The target is a bacterial four-helix bundle protein: MERRIELGTRNKEQRTDNGSRRKGDDIAERLLDAVEGAGQMLPGLRLEDASKHVAKQLWRATTGGGANYEEARGAESRADFVHKIRVATKELREAHYWLRVVQRSTWLEPGATDRLVDETDQLVAILVASATTAKSSTSS

The starting binder is a nanobody: QVQLVESGGGLVQVGGSLRLSCVVSGSDISTYTIGWYRQAPGKRREMVADINKRGRTYYAGSVKGRFTISRDNAKKTSYLQMNNVKPEDTGVYYCRLWKGVGYWGQGTQVTVSS

Folding the sequences together gives this model.
């Protein structure tokens, strides 16, 4: 039986107007899609030493971002949640940087990283807002 | 042999609409991400929209709210509905089918006139 934190809820327990989605489920799916997208770039980045280095770092940062978000959804306290969200945010900022490195290179076709550059930027903004909201709730 | 053929391009007036099609032959498409890209003269090719194998869509900020991507796996076809077009939408539109390594079409010209 999993513990639920105030900001992370199971699907059926979140009563929203946007259908069957639960708080955090949409972001978790977007992070899984981002990880899949980064993974699909790796074969094209394995052809040179410099691009292999970037591929390794991109993979680590993107998977780290997703994994830490999932850990935050299962946090044991609000403070634990904020900490894990901040770790996920730092990982996604790094992934965003490496994607921009690839974007400026000739390693992949033009436009190949545009989606993930924009998506990781949006996900960072969302996680920052989540951390801010959680901190505001702990102040009294 | 996998082949992608774009169609539906042409001349369209500012504020008008156009529907592009990408028909794939030589492969099932159900496991691929399908994307639409464009290239204006003197600019780099940029992604416009894509749709993954699970149907989740993404749009570049410049076209969000105006363009809609869809896919029909049974017909091996993707569509790009372009509404409220602007002069900045002028360019060659390419379809891409990819799963780590991918295929490109030859492109279809879209020209937005005032």
């Amino acid at each position: 039986m999993e513990r639920r934190i105030e900001l992370g809820t199971r699907n059926k327990e979140q009563r929203t107007d946007n259908g069957s989605r639960r708080k955090g489920d949409d972001i978790a799916e977007r992070l899984l899609d981002a990880v899949e997208g980064a993974g699909q770039m790796l074969p094209g980045l394995r052809l040179e030493d410099a691009s292999k280095h970037v591929a390794k770092q991109l993979w680590r940062a993107t998977t780290g971002g997703g994994a830490n978000y999932e850990e935050a959804r299962g946090a044991e306290s609000r403070a634990d949640f904020v900490h894990k969200i901040r770790v996920a945010t730092k990982e996604l900022r790094e992934a965003h940087y490496w994607l921009r490195v690839v974007q400026r290179s000739t390693w992949l076709e033009p436009g190949a990283t545009d989606r993930l550059v924009d998506e990781t930027d949006q996900l960072v903004a969302i996680l920052v807002a989540s951390a801010t909201t959680a901190k505001s709730s702990t102040s009294s | 042999q996998v082949q992608l053929v774009e169609s539906g391009g042409g001349l369209v007036q500012v504020g008008g609409s156009l529907r592009l099609s990408c028909v794939v032959s030589g492969s099932d498409i159900s496991t691929y991400t399908i994307g639409w890209y464009r290239q204006a003269p003197g600019k780099r090719r940029e992604m416009v929209a894509d749709i993954n194998k699970r149907g989740r869509t993404y749009y570049a900020g410049s076209v969000k709210g105006r363009f809609t991507i869809s896919r029909d796996n049974a017909k091996k076809t993707s569509y790009l509905q372009m509404n409220n077009v602007k002069p900045e939408d002028t360019g060659v539109y390419y379809c891409r089918l990819w799963k780590g390594v991918g295929y490109w079409g030859q492109g279809t010209q879209v020209t937005v006139s005032s």

Residues are numbered sequentially along each chain, not by an antibody scheme. All structures and binding effects here are model predictions, not experimental findings.

The binder's CDR2 loop faces charged helical residues of the target: K53 pairs with E36, R54 with D33 and E36, R56 with E29 and D33, and D50 with R115, while Y58 rests on R115 and hydrogen-bonds to D118. In CDR3, W98 lies against target Q40. From the framework, Y37, R44, M47 and W104 reach the target between E109 and R115. Each set of substitutions is made in the binder's best version so far, called the working design.

Problem: Binder R54 and R56 form salt bridges with target E29, D33 and E36, while R96 grazes E109 and A112. How would you characterise the impact of R54L, R56G and R96K on the bound state?

Solution: It is predicted to be greatly destabilised, with no reliable pose. Removing two positive charges from an acidic patch is a likely cause.

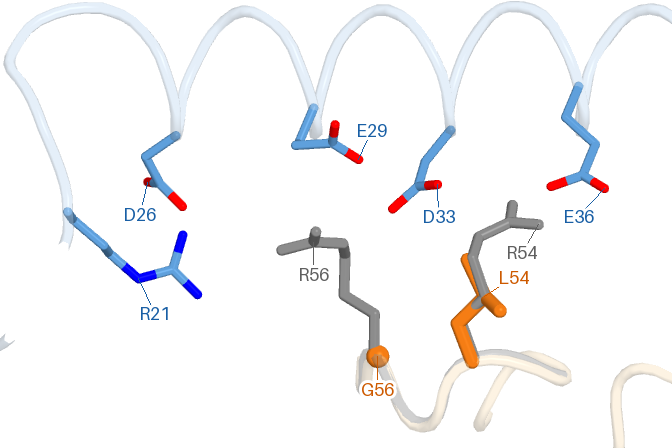
R54L and R56G overlaid on the earlier pose near target E29, D33 and E36, with old side chains gray, new ones orange and target residues blue. Dashes in these pictures mark polar contacts in a single prediction; the text goes by what most predictions agree on, which may be fewer bonds.

Problem: In CDR1, T33 brushes target Q40; T57 in CDR2 and V101 in CDR3 have no steady contact. T33I, T57P and V101E: keep or toss?

Solution: Keep; predicted binding improves, making this the working design. I33 packs against target Q40, P57 grazes R115, and E101 stays free. The pose shifts: binder Y37 moves to target E109, R44 and M47 engage P110, and R54 loses E36. Isoleucine's larger nonpolar surface may help, but credit cannot be separated.

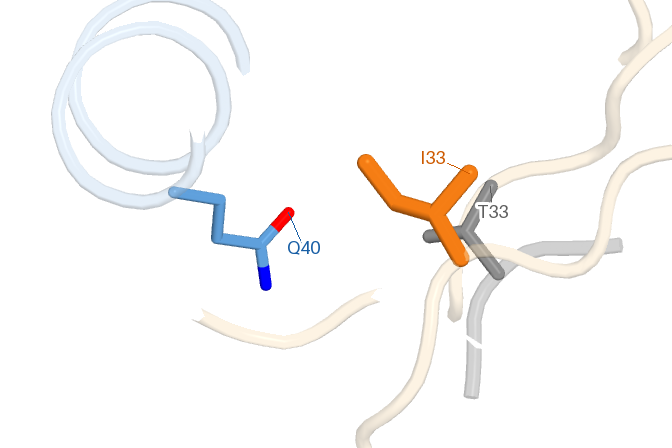
T33I beside target Q40.

Problem: Binder D50 holds target R115 by a salt bridge and a backbone hydrogen bond; K99 and G100 in CDR3 skim Q40. Do D50E, K99A and G100T bring about stronger binding?

Solution: No, predicted binding weakens, and the pose is uncertain. Glutamate keeps the charge, but its extra length may misplace it.

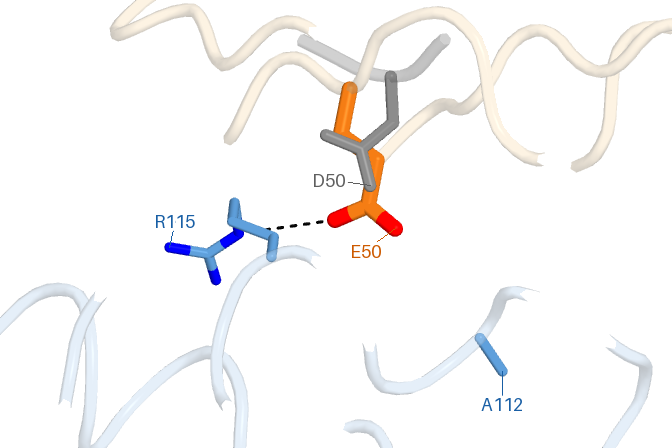
D50E with target A112 and R115.

Problem: Binder K99 lightly touches target Q40, and G100 both Q40 and P43. Explain briefly how K99Y and G100V change binding.

Solution: They leave modelled binding about as is, and are not kept. Y99 packs against target Q40 while V100 loses contact, so the effects may cancel or both be small.

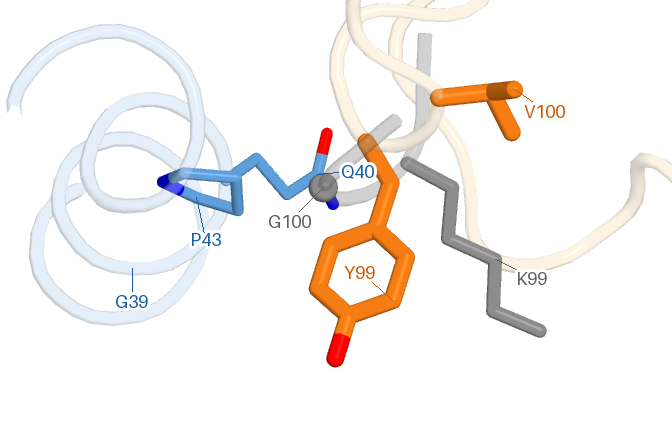
K99Y and G100V near target G39, Q40 and P43.

Problem: Binder T31 grazes target E36, N52 grazes D33 and R115, and P57 grazes R115. What do T31S, N52D and P57Y do to the bound state?

Solution: They strongly destabilise it in the model, leaving no trustworthy pose. Aspartate may repel target D33, and replacing proline may loosen CDR2.

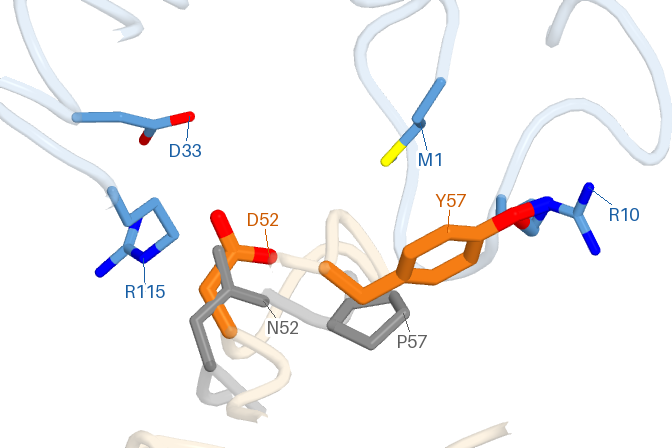
N52D and P57Y with target M1, R10, D33 and R115.

Problem: Binder R96 now forms a salt bridge with target E109, while P57 and K99 just reach R115 and Q40. P57A, R96M and K99T: keep or toss?

Solution: Toss; predicted binding is far worse and the placement unclear. Uncharged methionine cannot sustain the salt bridge, which may contribute.

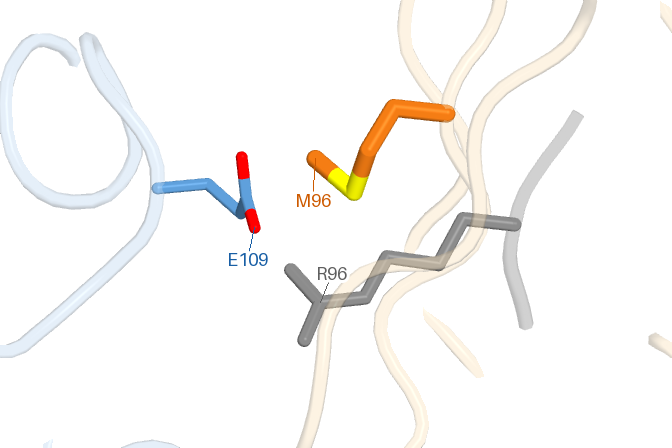
R96M beside target E109.

Problem: Binder I33 rests on target Q40 and D50 pairs with R115. W98 packs on Q40, M41 and A112 and hydrogen-bonds to Q40's backbone. Do I33F, D50N and W98F strengthen binding?

Solution: No, computed binding weakens sharply, with no dependable pose. Asparagine lacks aspartate's charge and phenylalanine lacks tryptophan's ring NH, so two polar contacts probably suffer together.

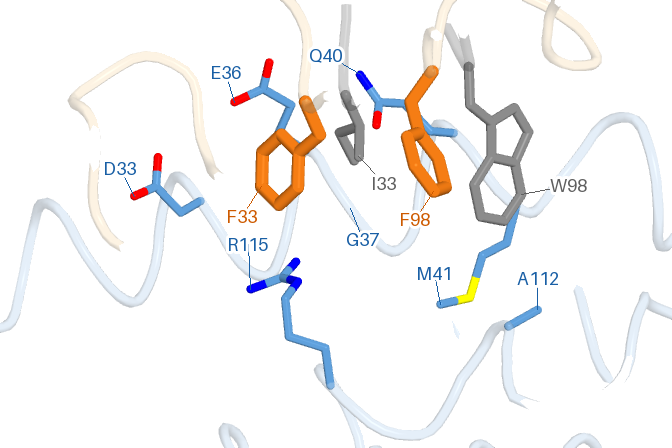
W98F and I33F near target E36, Q40, M41 and A112.

Problem: S30 and Y32 in CDR1 make no steady contact. Binder R56 now pairs with target E119, sits near R30 and R115, and bonds to R115 through its own backbone. How do S30A, Y32F and R56V change binding?

Solution: They boost predicted binding and enter the working design. Binder A30 and F32 stay free, V56 retains the backbone bond, and framework R45 gains a salt bridge with target E109. Relieving repulsion from two target arginines plausibly outweighs losing E119.

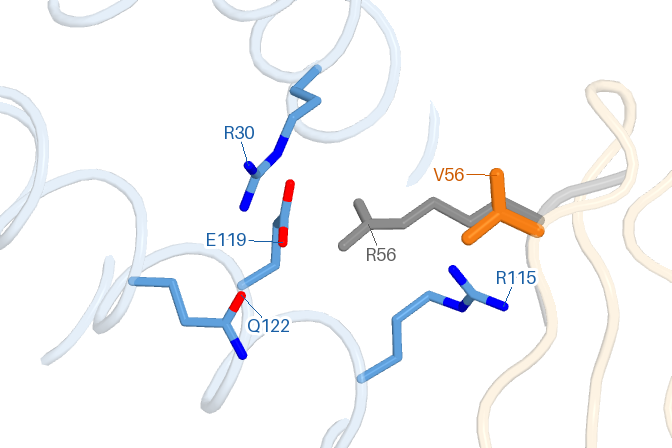
R56V with target R30, R115, E119 and Q122.

Problem: Binder D50 pairs with target R115, and N52 brushes D33 and R115. How do D50Y and N52W affect the bound state?

Solution: It is predicted to be much less stable, and no clear pose emerges. Two large rings probably crowd this polar site, besides removing its negative charge.

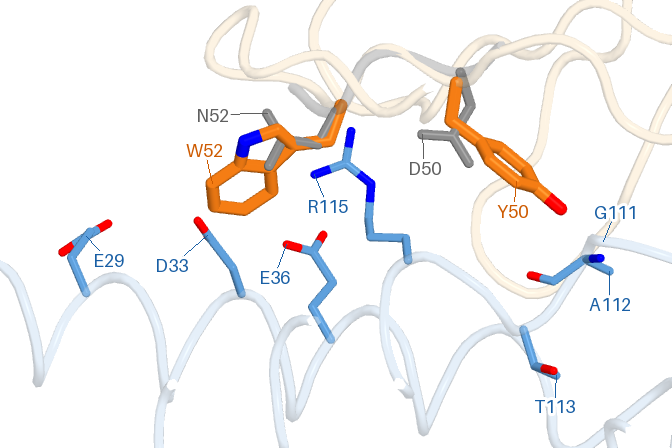
N52W and D50Y overlaid on the earlier pose near target D33, E36 and R115.

Problem: Binder Y58 lies across target D114, R115 and D118, hydrogen-bonding to D118 and D114's backbone. N52 and P57 make only glancing contacts, both with R115. N52Q, P57D and Y58V: keep or toss?

Solution: Toss; modelled binding falls steeply and the pose is unresolved. Valine offers neither tyrosine's broad ring nor its hydroxyl, a likely part of the loss.

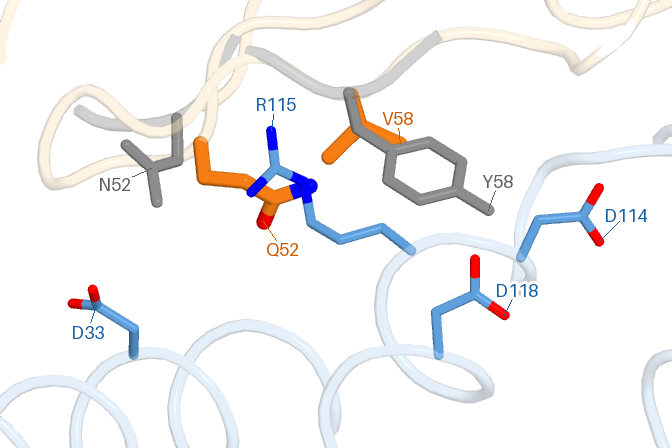
Y58V and N52Q overlaid on the earlier pose near target D33, D114, R115 and D118.

Problem: Binder R54 pairs with target D33, V56's backbone bonds to R115, and K99 has no steady partner. Do R54N, V56R and K99N yield stronger binding?

Solution: No, binding is expected to weaken. N54 makes only a hydrogen bond to target D33. R56 regains E119 but sits near positive R30 and loses the backbone bond, and binder R45 releases E109. Both poorer charge matches may matter.

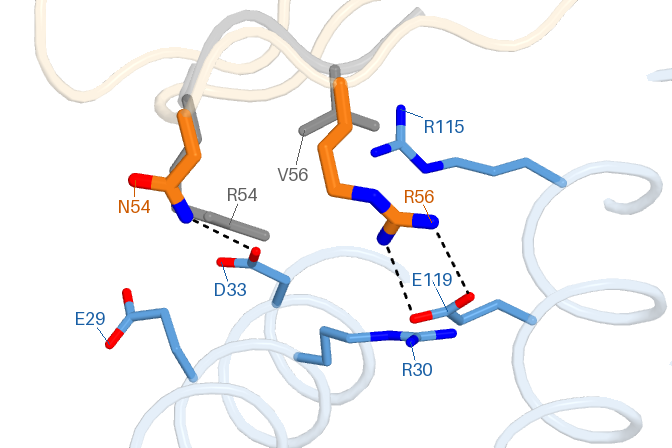
V56R and R54N with target R30, D33, R115 and E119.

Problem: Binder I33 packs against target Q40, R54 pairs with D33, and Y58 covers D114, R115 and D118. How do I33F, R54K and Y58V change binding?

Solution: They severely erode predicted binding, leaving no credible pose. Lysine preserves the charge, so suspicion falls on the lost tyrosine, though phenylalanine's bulk or lysine's shorter reach could also count.

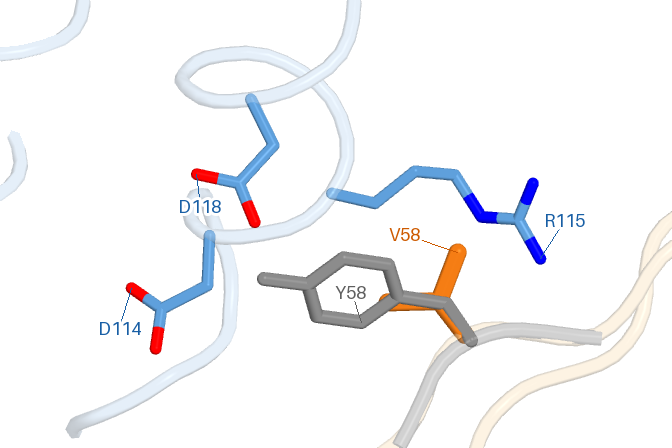
Y58V overlaid on the earlier pose beside target D114, R115 and D118.

Problem: Binder F32 has no steady contact, and V56 bonds to target R115 through its backbone. What is the impact of F32Y and V56Y on the bound state?

Solution: The model finds it destabilised. Y32 stays free and Y56 keeps the backbone bond, so the contacts do not explain the decline.

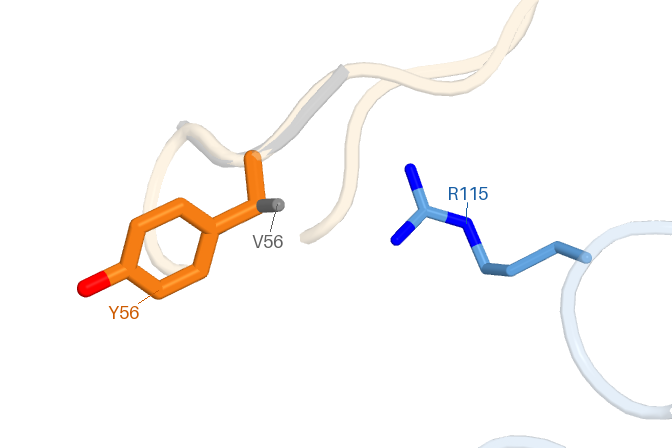
V56Y beside target R115.

Problem: Binder K53 packs against target E36 and forms a salt bridge with it; F32 has no steady partner. F32L and K53R: keep or toss?

Solution: Keep; predicted binding improves greatly, giving a new working design. R53 retains both interactions with target E36, and L32 grazes Q40. The backbones of binder T31 and I33 now hydrogen-bond to Q40, and W98 gains packing on A112. Smaller leucine may let CDR1 settle closer, while arginine may grip the carboxylate better; neither is tested alone.

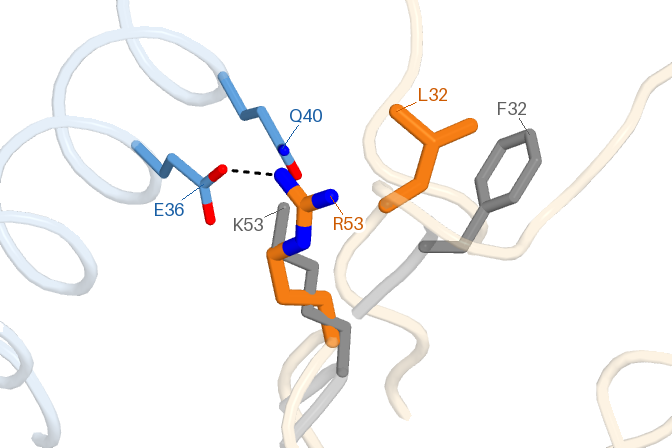
K53R and F32L with target E36 and Q40.

Problem: Binder I51 skims target R115, V56's backbone bonds to it, and R96 pairs with E109. Do I51M, V56F and R96M bring about stronger binding?

Solution: No, computed binding is far weaker and the pose doubtful. Methionine at 96 and a ring at 56 have each appeared in a poorer design before, so either could contribute.

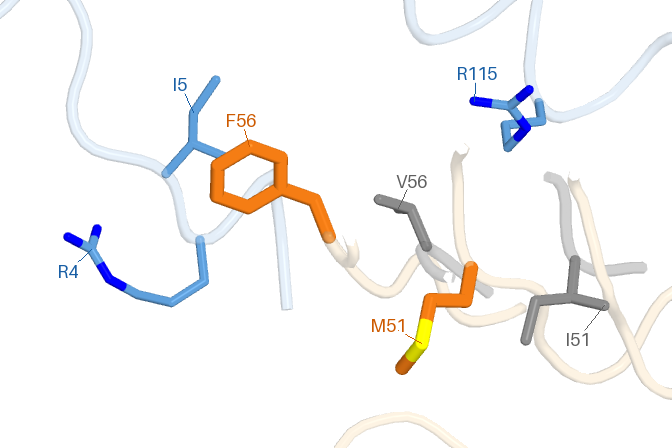
V56F and I51M near target R4, I5 and R115.

Problem: Binder D50 and R53 form salt bridges with target R115 and E36, and P57 brushes R115. How do D50Q, R53T and P57I change binding?

Solution: Predicted binding drops heavily, with no settled placement. Neutralising two salt-bridge partners at once is the probable reason.

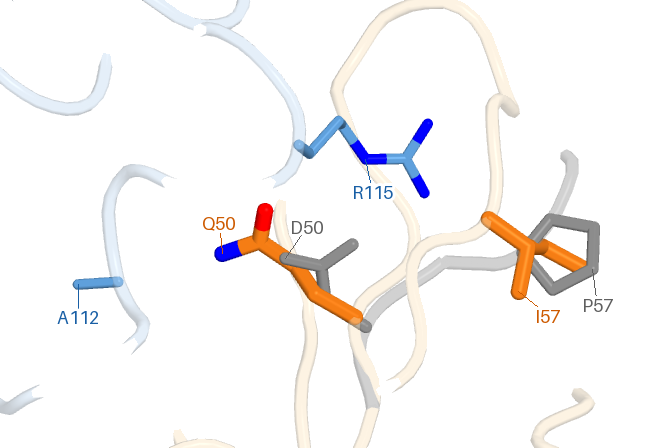
D50Q and P57I overlaid on the earlier pose near target A112 and R115.

Problem: Binder P57 grazes target R115, Y58 covers D114, R115 and D118, and E101 now rests on P43. How would you characterise the bound state after P57W, Y58Q and E101T?

Solution: It is markedly destabilised in the model, which cannot place the binder with confidence. Glutamine can hydrogen-bond but probably cannot replace tyrosine's flat packing surface, and tryptophan may distort CDR2.

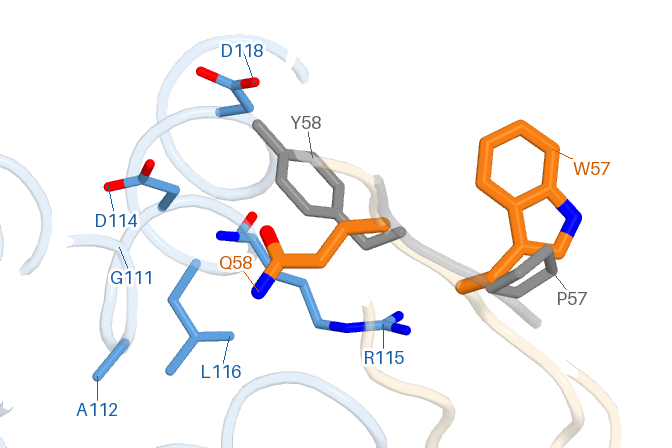
Y58Q and P57W overlaid on the earlier pose near target D114, R115 and D118.

Problem: Binder D50 pairs with target R115, R54 lies on E29 and pairs with D33, and G100 skims Q40 and P43. D50A, R54H and G100L: keep or toss?

Solution: Toss; expected binding is much worse, without a reliable pose. Alanine is uncharged and histidine mostly so, probably costing both salt bridges.

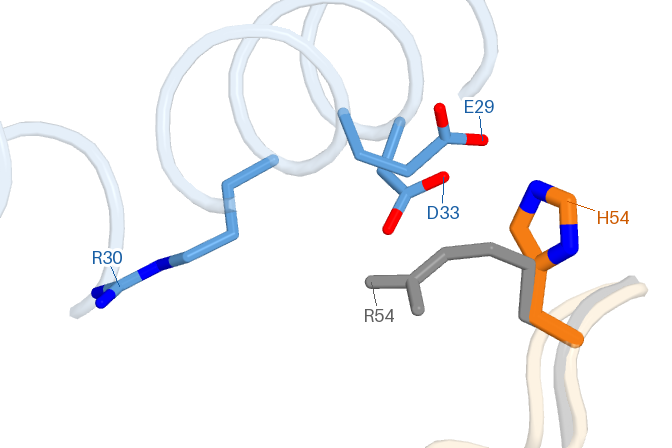
R54H overlaid on the earlier pose near target E29, R30 and D33.

The best design overall carries S30A, Y32L, T33I, K53R, R56V, T57P and V101E. Its interface is confidently modelled, and it is predicted to bind far better than the start: QVQLVESGGGLVQVGGSLRLSCVVSGSDIATLIIGWYRQAPGKRREMVADINRRGVPYYAGSVKGRFTISRDNAKKTSYLQMNNVKPEDTGVYYCRLWKGEGYWGQGTQVTVSS

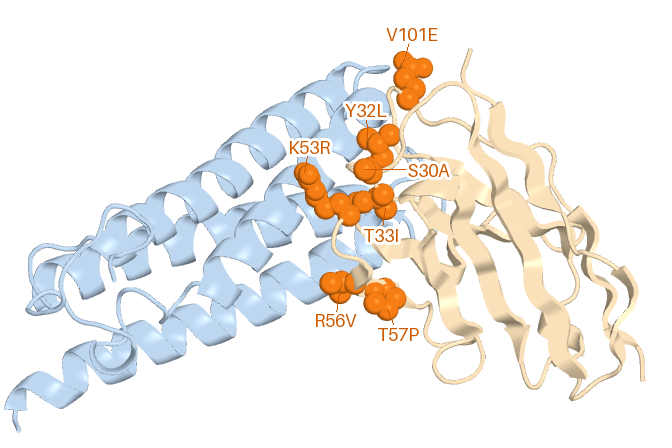
The final complex, with the target pale blue, the binder pale orange and side chains that differ from the start as orange spheres.

Since substitutions always came in groups, preferences at single positions remain inferences. The predictions favor matched charges: binder arginines at 53 and 54 for target E36 and D33, aspartate at 50 for R115, and arginines at 45 and 96 for E109. They also favor tyrosine at binder position 58 across target D114, R115 and D118, and tryptophan at 98 against Q40, M41 and A112. Leucine and isoleucine at binder positions 32 and 33 accompany backbone bonds from CDR1 to target Q40, while framework Y37, R44, M47 and W104 hold the target loop around E109 and P110.

In CDR2, the predictions favor compact, neutral valine at 56 and proline at 57. They argue against arginine or aromatic rings at 56, extra bulk at 52, and replacing binder D50, R54, Y58 or R96, even with similar side chains.